# Reshaping a nanobody against an ASC-1-like protein

The nanobody covered two neighbouring patches of an ASC-1-like (ASCH) protein from Actinomycetes: an N-terminal stretch rich in arginine and tyrosine, and a later loop and helix offering acidic groups and small side chains. All structures and effects here were computed by prediction, and none was checked at the bench.

Target sequence: MNLYRRYFDLVAAGRKTVEVRVQYPSLRDLAAGRYLRFACGQDECLVRVVRVARYTSFEEMLDAEGPARVDPDASREEQLSSIRGIYGPEKEALGVLAIEIERVAA

Starting nanobody: QVQLQESGGGLVQPGGSLRLSCAASGDIDSLFIMGWYRQSPGKQRELVATIIRDGGAVHVYSVKGRFTISRENAKNAWYLQMNSLKPEDTGVYYCHAEDSDRRESWGQGTQVTVSS

In silico complex, binder last:
Amino acid sequence: MNLYRRYFDLVAAGRKTVEVRVQYPSLRDLAAGRYLRFACGQDECLVRVVRVARYTSFEEMLDAEGPARVDPDASREEQLSSIRGIYGPEKEALGVLAIEIERVAA
Amino acid sequence: QVQLQESGGGLVQPGGSLRLSCAASGDIDSLFIMGWYRQSPGKQRELVATIIRDGGAVHVYSVKGRFTISRENAKNAWYLQMNSLKPEDTGVYYCHAEDSDRRESWGQGTQVTVSS
């Protein structure tokens, strides 16, 4: 899975423990115990899925998961604005997916 | 390809101000996330601030209230206004951009030195 640079760096440093997606059909079967490979440019890191949670909105997800687990460098309001800028209003209507992850040691 | 060029770095006293500029050229229509990173000697490159074309800005904790990222869509440029500069802000500042396909581009860097 590809990440924007700032989110990739946070995952790679172990500072971001929750990844946010919309509920695309391709993510329907994502479950705890699965491994994901994140990439940005030439950099890669491996994570294990710990938990998958579903929400109806980004606001609900951030309130339930905690903003610092999603992005420790941004306030709740900054995160909400950024996530909605990335997906746009129509994609939020698909539903929100919170993916709790842990770094797999190299 | 997108090419990025920084300007506005220099030597400044503690408490002073600088404004960095990043100009983008090339295949600029797809630019989506624009930002600034910095690297001090012997340290890893770190985020300073980002702005999303259709979203808000993020400033890391160490610069909130002192630095402001902004963009000028008509010029394909973004800026970092740096106020109340401290010696720990010294480093090479890189502009950075990503398109909606998550392809990234980096500038060459501009030196900022905060010293008496």
């Amino acid at each position: 899975m590809n990440l924007y640079r700032r989110y990739f760096d946070l995952v790679a440093a172990g500072r971001k423990t929750v990844e946010v997606r919309v509920q695309y059909p391709s993510l329907r079967d994502l479950a705890a115990g699965r491994y994901l490979r994140f990439a940005c440019g030439q950099d890669e890191c491996l994570v294990r899925v710990v938990r998958v949670a579903r929400y109806t909105s980004f606001e609900e997800m951030l309130d339930a998961e905690g903003p610092a687990r999603v992005d420790p460098d941004a306030s709740r309001e900054e995160q909400l604005s950024s996530i909605r800028g990335i997906y746009g209003p129509e994609k939020e209507a698909l539903g929100v997916l919170a993916i709790e992850i842990e770094r797999v040691a190299a | 390809q997108v090419q990025l060029q920084e300007s506005g770095g220099g030597l400044v006293q503690p408490g002073g101000s600088l404004r960095l500029s990043c100009a983008a050229s090339g295949d600029i229509d797809s630019l989506f996330i624009m930002g600034w990173y910095r690297q001090s000697p012997g340290k890893q490159r770190e985020l300073v601030a980002t702005i999303i074309r259709d979203g808000g800005a993020v400033h890391v904790y160490s610069v909130k209230g002192r630095f402001t990222i902004s963009r000028e869509n008509a010029k394909n440029a973004w800026y970092l206004q740096m106020n109340s500069l401290k010696p720990e802000d010294t480093g090479v500042y890189y502009c950075h951009a990503e398109d909606s396909d998550r392809r990234e581009s980096w500038g060459q860097g501009t030196q900022v030195t905060v010293s008496s």

Residues are numbered sequentially along each chain, not by an antibody scheme. Every mutation was in the nanobody, and target residues are marked as such. Each design was made from and compared with the best design so far, initially the starting nanobody.

## Phenylalanine 32 to tryptophan and histidine 59 to tyrosine

The modelled interaction got much weaker. Phe32 in CDR1 had packed against target Tyr4 and Ile86, while His59 in CDR2 only grazed the target. The larger rings may have fitted poorly, but no reliable pose emerged to show it.

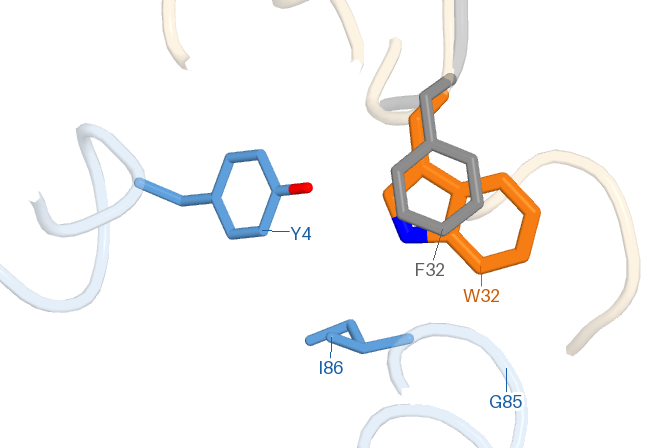
Phenylalanine 32 to tryptophan, overlaid on the earlier pose near target Tyr4 and Ile86, with the old side chain gray, the new orange and target residues blue. Throughout, dashed lines are the polar contacts of just the one model drawn; the description keeps to bonds found in a majority of the models.

## Glycine 55 to serine

This mutation was predicted to be very harmful and left the binding mode uncertain. Gly55 in CDR2 had only brushed target Ser81 and Gly85, so the loop may have needed glycine's backbone freedom or small size.

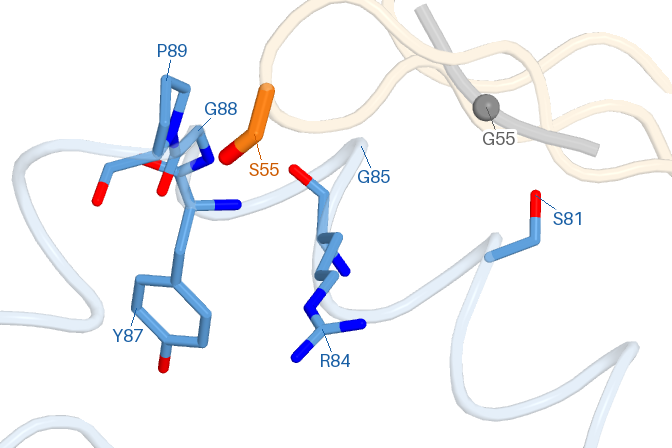
Glycine 55 to serine, overlaid on the earlier pose near target Ser81 and Gly85.

## Aspartate 54 to lysine and alanine 57 to tyrosine

Together these were expected to reduce affinity sharply. Both CDR2 positions had been marginal; now Lys54 hydrogen-bonded to the target Ile86 backbone and Tyr57 lay against target Arg84 and Gly85. However, the nanobody shifted, losing hydrogen bonds to target Arg6 from Tyr37 and to target Ser81 from Gly56.

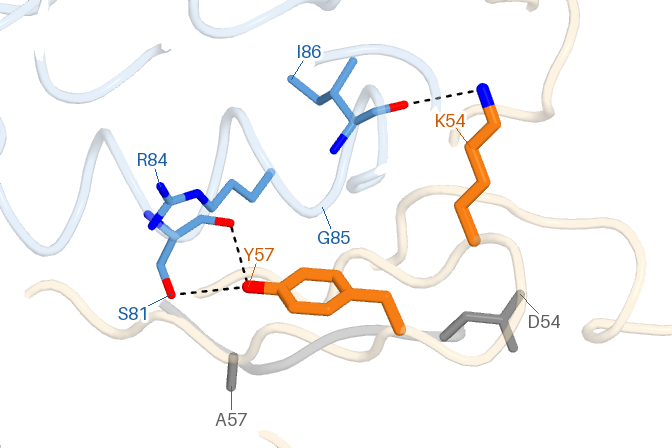
Aspartate 54 to lysine and alanine 57 to tyrosine near target Arg84, Gly85 and Ile86, with the old binder overlaid on the new pose.

## Glycine 56 to threonine and valine 58 to alanine

This design was expected to be a weaker binder. Thr56 packed against target Ser81, replacing a backbone hydrogen bond. Val58 had touched target Arg6, Ala74 and Glu78, whereas the shorter alanine made no lasting contact. Either loss could have mattered.

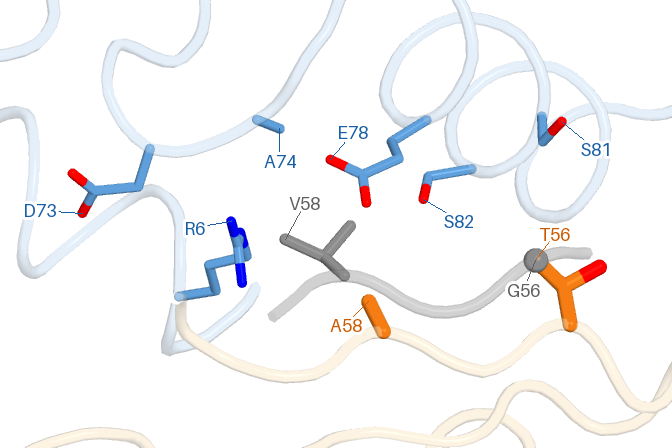
Glycine 56 to threonine and valine 58 to alanine near target Arg6, Glu78 and Ser81.

## Histidine 59 to tyrosine and arginine 102 to isoleucine

The pair was predicted to destabilize the complex severely, and no trustworthy pose resulted. Arg102 in CDR3 had lain along target Asn2, Leu3 and Tyr4, hydrogen-bonding to the Asn2 backbone as an isoleucine side chain cannot. Tyr59, shared with the first design, was also suspect.

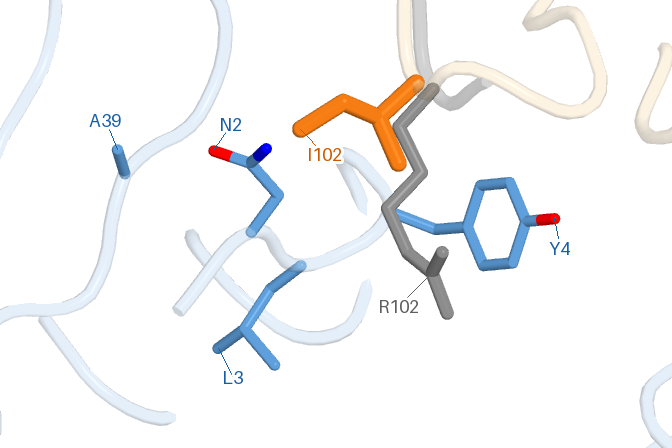
Arginine 102 to isoleucine, overlaid on the earlier pose near target Asn2, Leu3 and Tyr4.

## Valine 58 to serine

The modelled interaction got stronger, making this the best design so far. Where valine had only packed, serine hydrogen-bonded to target Arg6 and Glu78. A hydroxyl can both accept and donate hydrogen bonds, which probably suited these opposite charges. Framework Tyr61 also gained bonds to the backbone of target Ala74 and Ser75, although Tyr37 lost its bond to target Arg6.

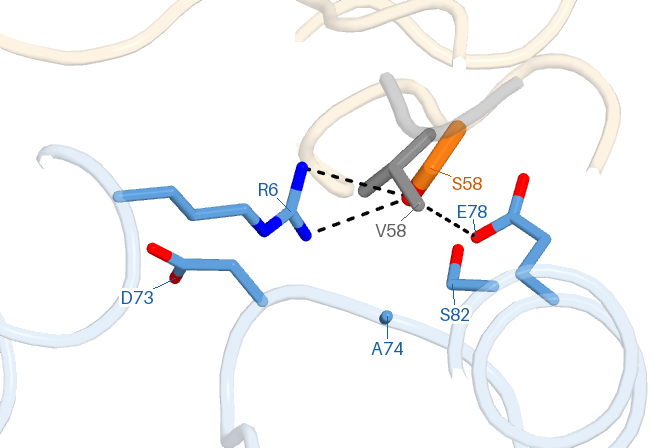
Valine 58 to serine near target Arg6 and Glu78.

## Aspartate 99 to phenylalanine

Affinity was expected to fall. Both side chains at this CDR3 position hardly reached target Tyr4. Elsewhere, Ser58 lost its bond to target Glu78 and Ile52 its contact with target Ile86, suggesting an indirect effect.

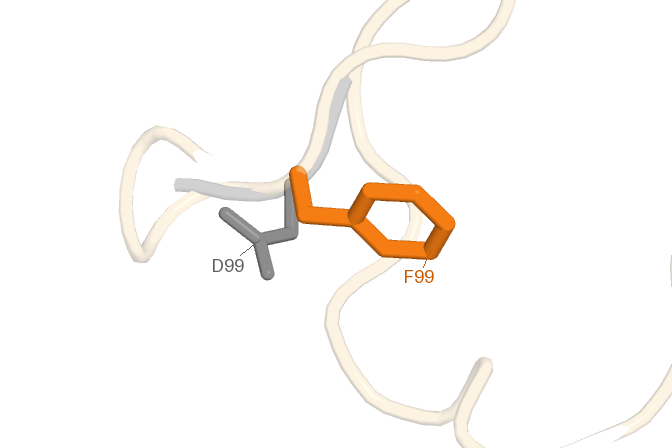
Aspartate 99 to phenylalanine, with no target residue near enough to draw.

## Isoleucine 33 to methionine and glycine 56 to arginine

These mutations were predicted to stabilize the complex and joined Ser58 in the best design so far. Flexible Met33 kept isoleucine's contact with target Tyr4 and also reached target Ile86, which Ile52 released. Gly56 had by now been scarcely in contact, whereas Arg56 lay along target Ser81 and Gly85 and hydrogen-bonded to the Ser81 backbone. Tyr37 also regained its bond. Longer reach may have helped at either position.

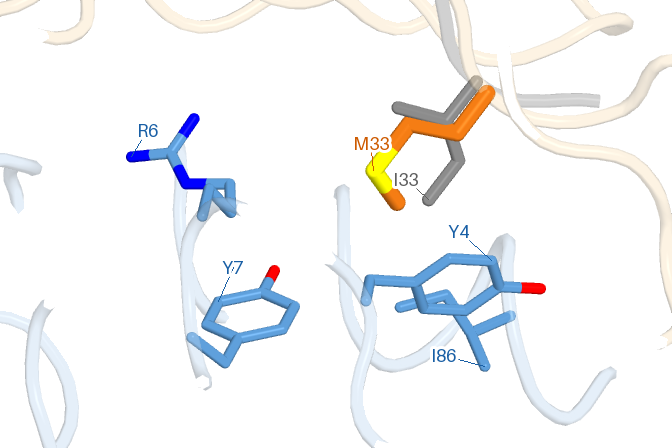
Isoleucine 33 to methionine near target Tyr4 and Ile86.

## Isoleucine 52 to leucine and glutamate 98 to tyrosine

A much weaker binder was expected, with no dependable pose. Ile52 in CDR2 had rested on target Ser82 and Gly85. Glu98 in CDR3 had packed against target Tyr4 and Arg5 and hydrogen-bonded to the Arg5 backbone, a role that a bulky, neutral ring might fill poorly.

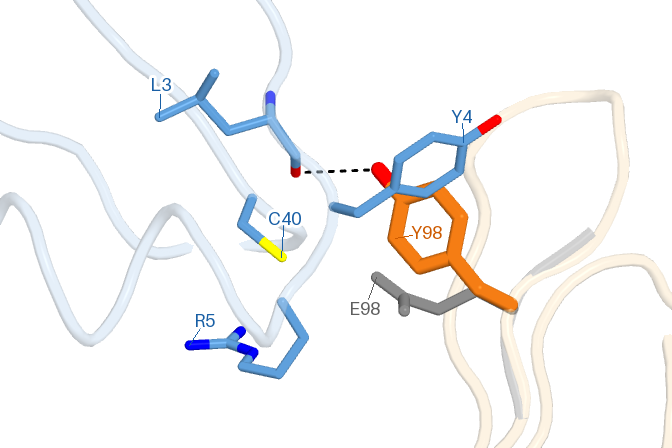
Glutamate 98 to tyrosine near target Tyr4 and Arg5.

## Serine 58 to asparagine

This mutation was predicted to be harmful. Asparagine kept the hydrogen bond to target Arg6 but neither bonded to nor packed against target Glu78. Polarity alone was apparently insufficient without the right geometry.

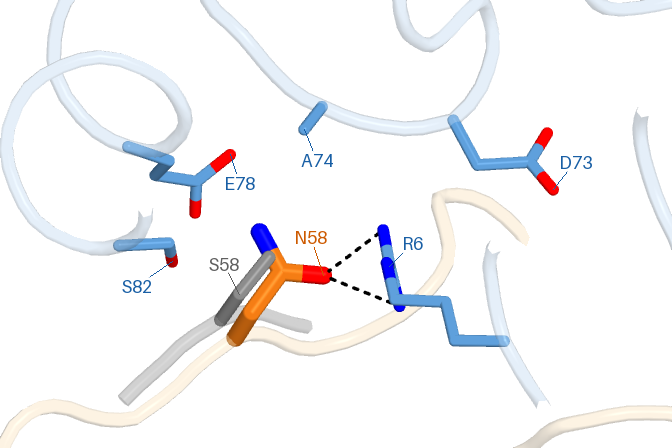
Serine 58 to asparagine near target Arg6 and Glu78.

## Phenylalanine 32 to glutamate and serine 58 to alanine

Predicted affinity dropped steeply, and the nanobody could not be placed reliably. The mutations put a charge where a ring had met target Tyr4 and Ile86, and removed the hydroxyl linking target Arg6 and Glu78. Either could have been costly.

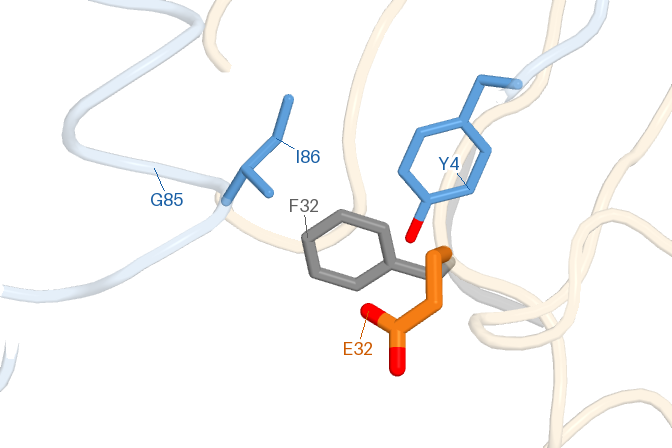
Phenylalanine 32 to glutamate, overlaid on the earlier pose near target Tyr4 and Ile86.

## Serine 58 to glutamine and histidine 59 to arginine

The modelled interaction got far weaker. Gln58 still hydrogen-bonded to target Arg6 and reached target Ser82 and the Glu78 backbone, while position 59 stayed peripheral. However, Thr50 lost its bond to target Arg6, and Arg56 its bond to target Ser81. The larger residues may have unsettled CDR2.

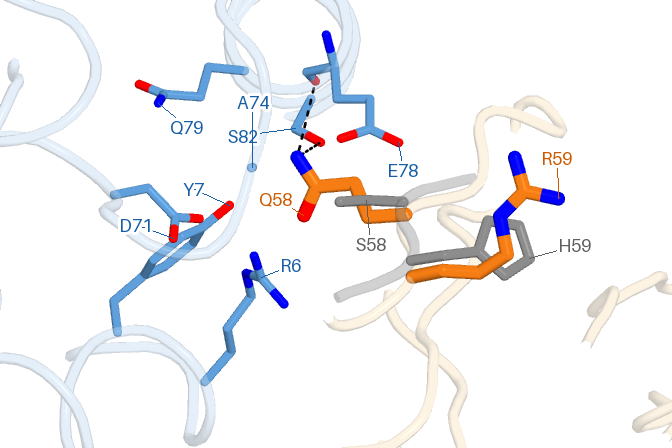
Serine 58 to glutamine and histidine 59 to arginine near target Arg6, Glu78 and Ser82.

## Serine 58 to threonine and glutamate 104 to arginine

This combination was predicted to be highly destabilizing and gave no credible pose. Threonine kept a hydroxyl but added a methyl group. In CDR3, Glu104 had formed a salt bridge with target Arg5, so reversing its charge plausibly introduced repulsion.

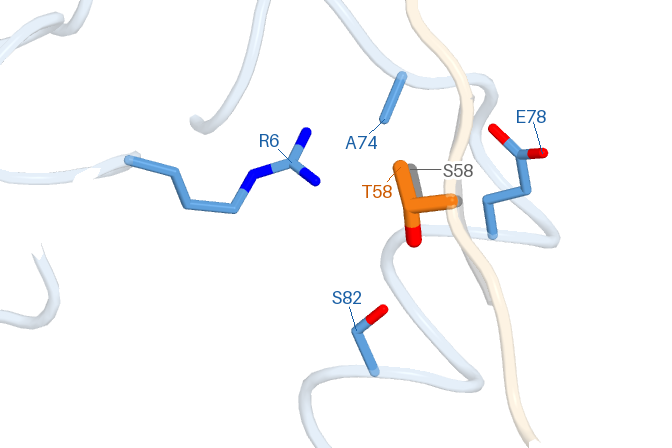
Serine 58 to threonine, overlaid on the earlier pose near target Arg6 and Glu78.

## Serine 100 to asparagine and glutamate 104 to lysine

A large loss of affinity was expected, and the pose was unresolved. Ser100 in CDR3 had only skimmed target Tyr4, making the positive charge replacing target Arg5's salt-bridge partner the likelier cause.

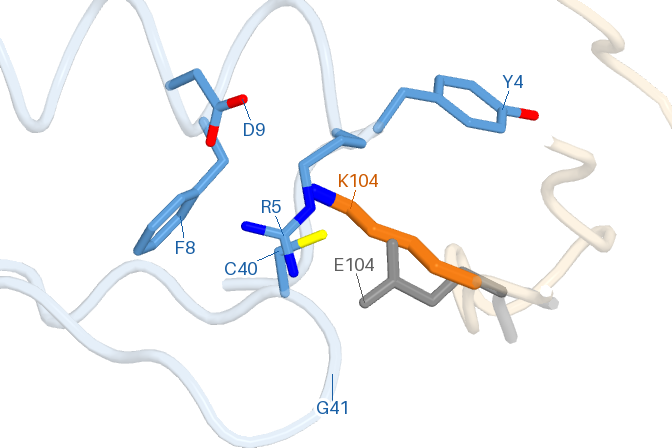
Glutamate 104 to lysine, overlaid on the earlier pose near target Arg5.

## Isoleucine 52 to valine and glutamate 98 to proline

The prediction was for a far weaker binder with an uncertain pose. Valine shortened the side chain facing target Ser82 and Gly85. Proline removed the carboxylate beside target Arg5 and may have distorted CDR3.

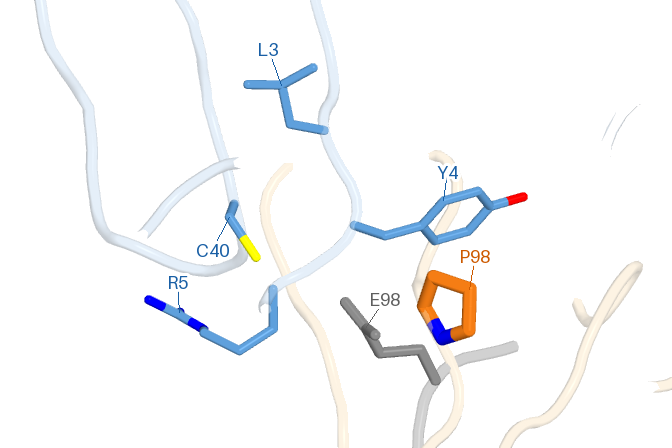
Glutamate 98 to proline near target Tyr4 and Arg5.

## Threonine 50 to serine and arginine 56 to leucine

These CDR2 mutations were predicted to destabilize the complex. Ser50 kept the hydrogen bond to target Arg6 but lost threonine's packing. Leu56 still engaged target Ser81 but no longer covered target Gly85. Met33 and Tyr61 also lost contacts, suggesting a looser fit.

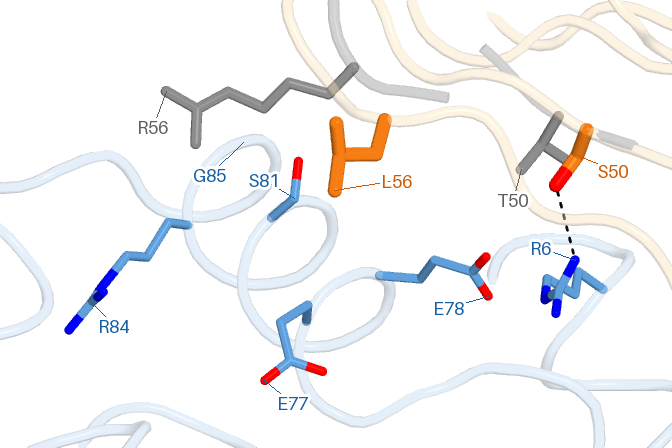
Threonine 50 to serine and arginine 56 to leucine near target Arg6, Ser81 and Gly85.

## Histidine 59 to methionine and glutamate 104 to phenylalanine

The pair was predicted to be very harmful, with no convincing pose. Phenylalanine could not form the salt bridge to target Arg5, hinting that losing the acid mattered even without charge reversal. Met59 may also have contributed.

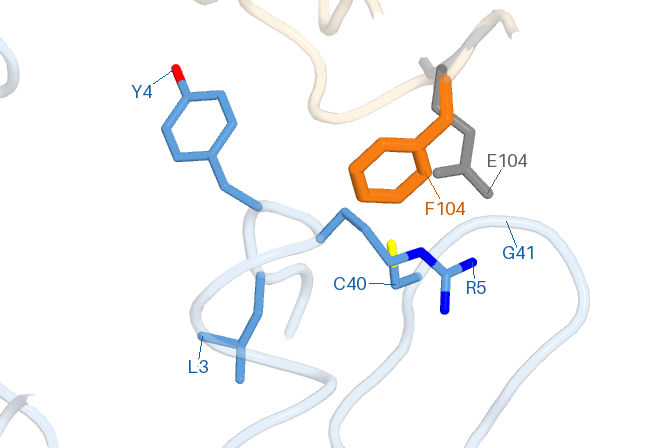
Glutamate 104 to phenylalanine, overlaid on the earlier pose near target Arg5.

## Isoleucine 52 to leucine and arginine 102 to lysine

These mutations were expected to enhance affinity and were kept. Leu52 still packed against target Ser82 and Gly85, and Lys102 against target Asn2, Leu3 and Tyr4, while Arg56 stopped packing against target Ser81. The contacts did not explain the gain. Leucine's acceptance here pointed to Tyr98 as the problem in their earlier pairing.

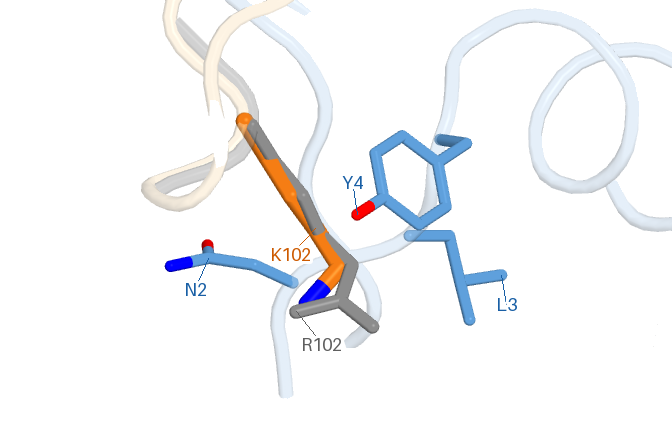
Arginine 102 to lysine near target Asn2, Leu3 and Tyr4.

## The final design

The best design overall carried Met33, Leu52, Arg56, Ser58 and Lys102. Its interface was modelled with confidence, and it was expected to be a much stronger binder than the starting nanobody.

Final nanobody: QVQLQESGGGLVQPGGSLRLSCAASGDIDSLFMMGWYRQSPGKQRELVATILRDGRASHVYSVKGRFTISRENAKNAWYLQMNSLKPEDTGVYYCHAEDSDKRESWGQGTQVTVSS

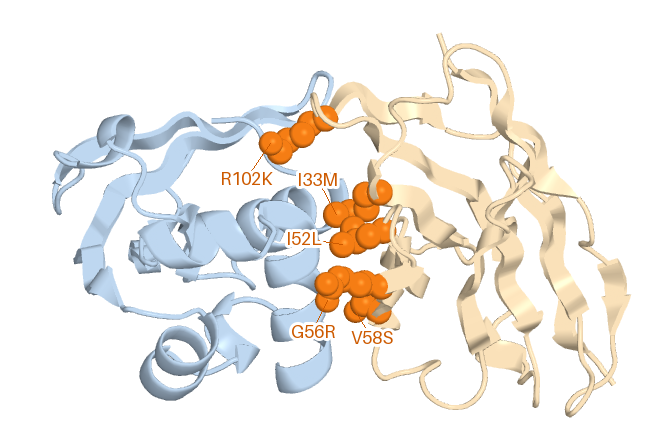
The final complex, with the target pale blue, the nanobody pale orange and mutated side chains as orange spheres.

## What this target wants from a binder

The predictions favored acidic residues at nanobody positions 98 and 104 beside target Arg5, with Tyr37, His96 and Trp106 packed around it. Target Tyr4 and Ile86 suited hydrophobic Phe32 and Met33, while a long, basic side chain at 102 suited target Asn2 to Tyr4.

Serine at 58 had the clearest support, as the only improvement tested alone; its small hydroxyl linked target Arg6 and Glu78. Thr50 also bonded to target Arg6, and Lys64 formed a salt bridge with target Glu78. The best model placed Leu52 and Arg56 against the target helix at Gly85, and Tyr61 along the target loop from Asp73 to Ser75.

The predictions argued against serine at 55, asparagine at 58 and phenylalanine at 99. Replacing Phe32, His59, Glu98 or Glu104 always fared badly too, although these were only tested alongside other mutations. Extra contacts did not help in designs that gave up the established hydrogen bonds.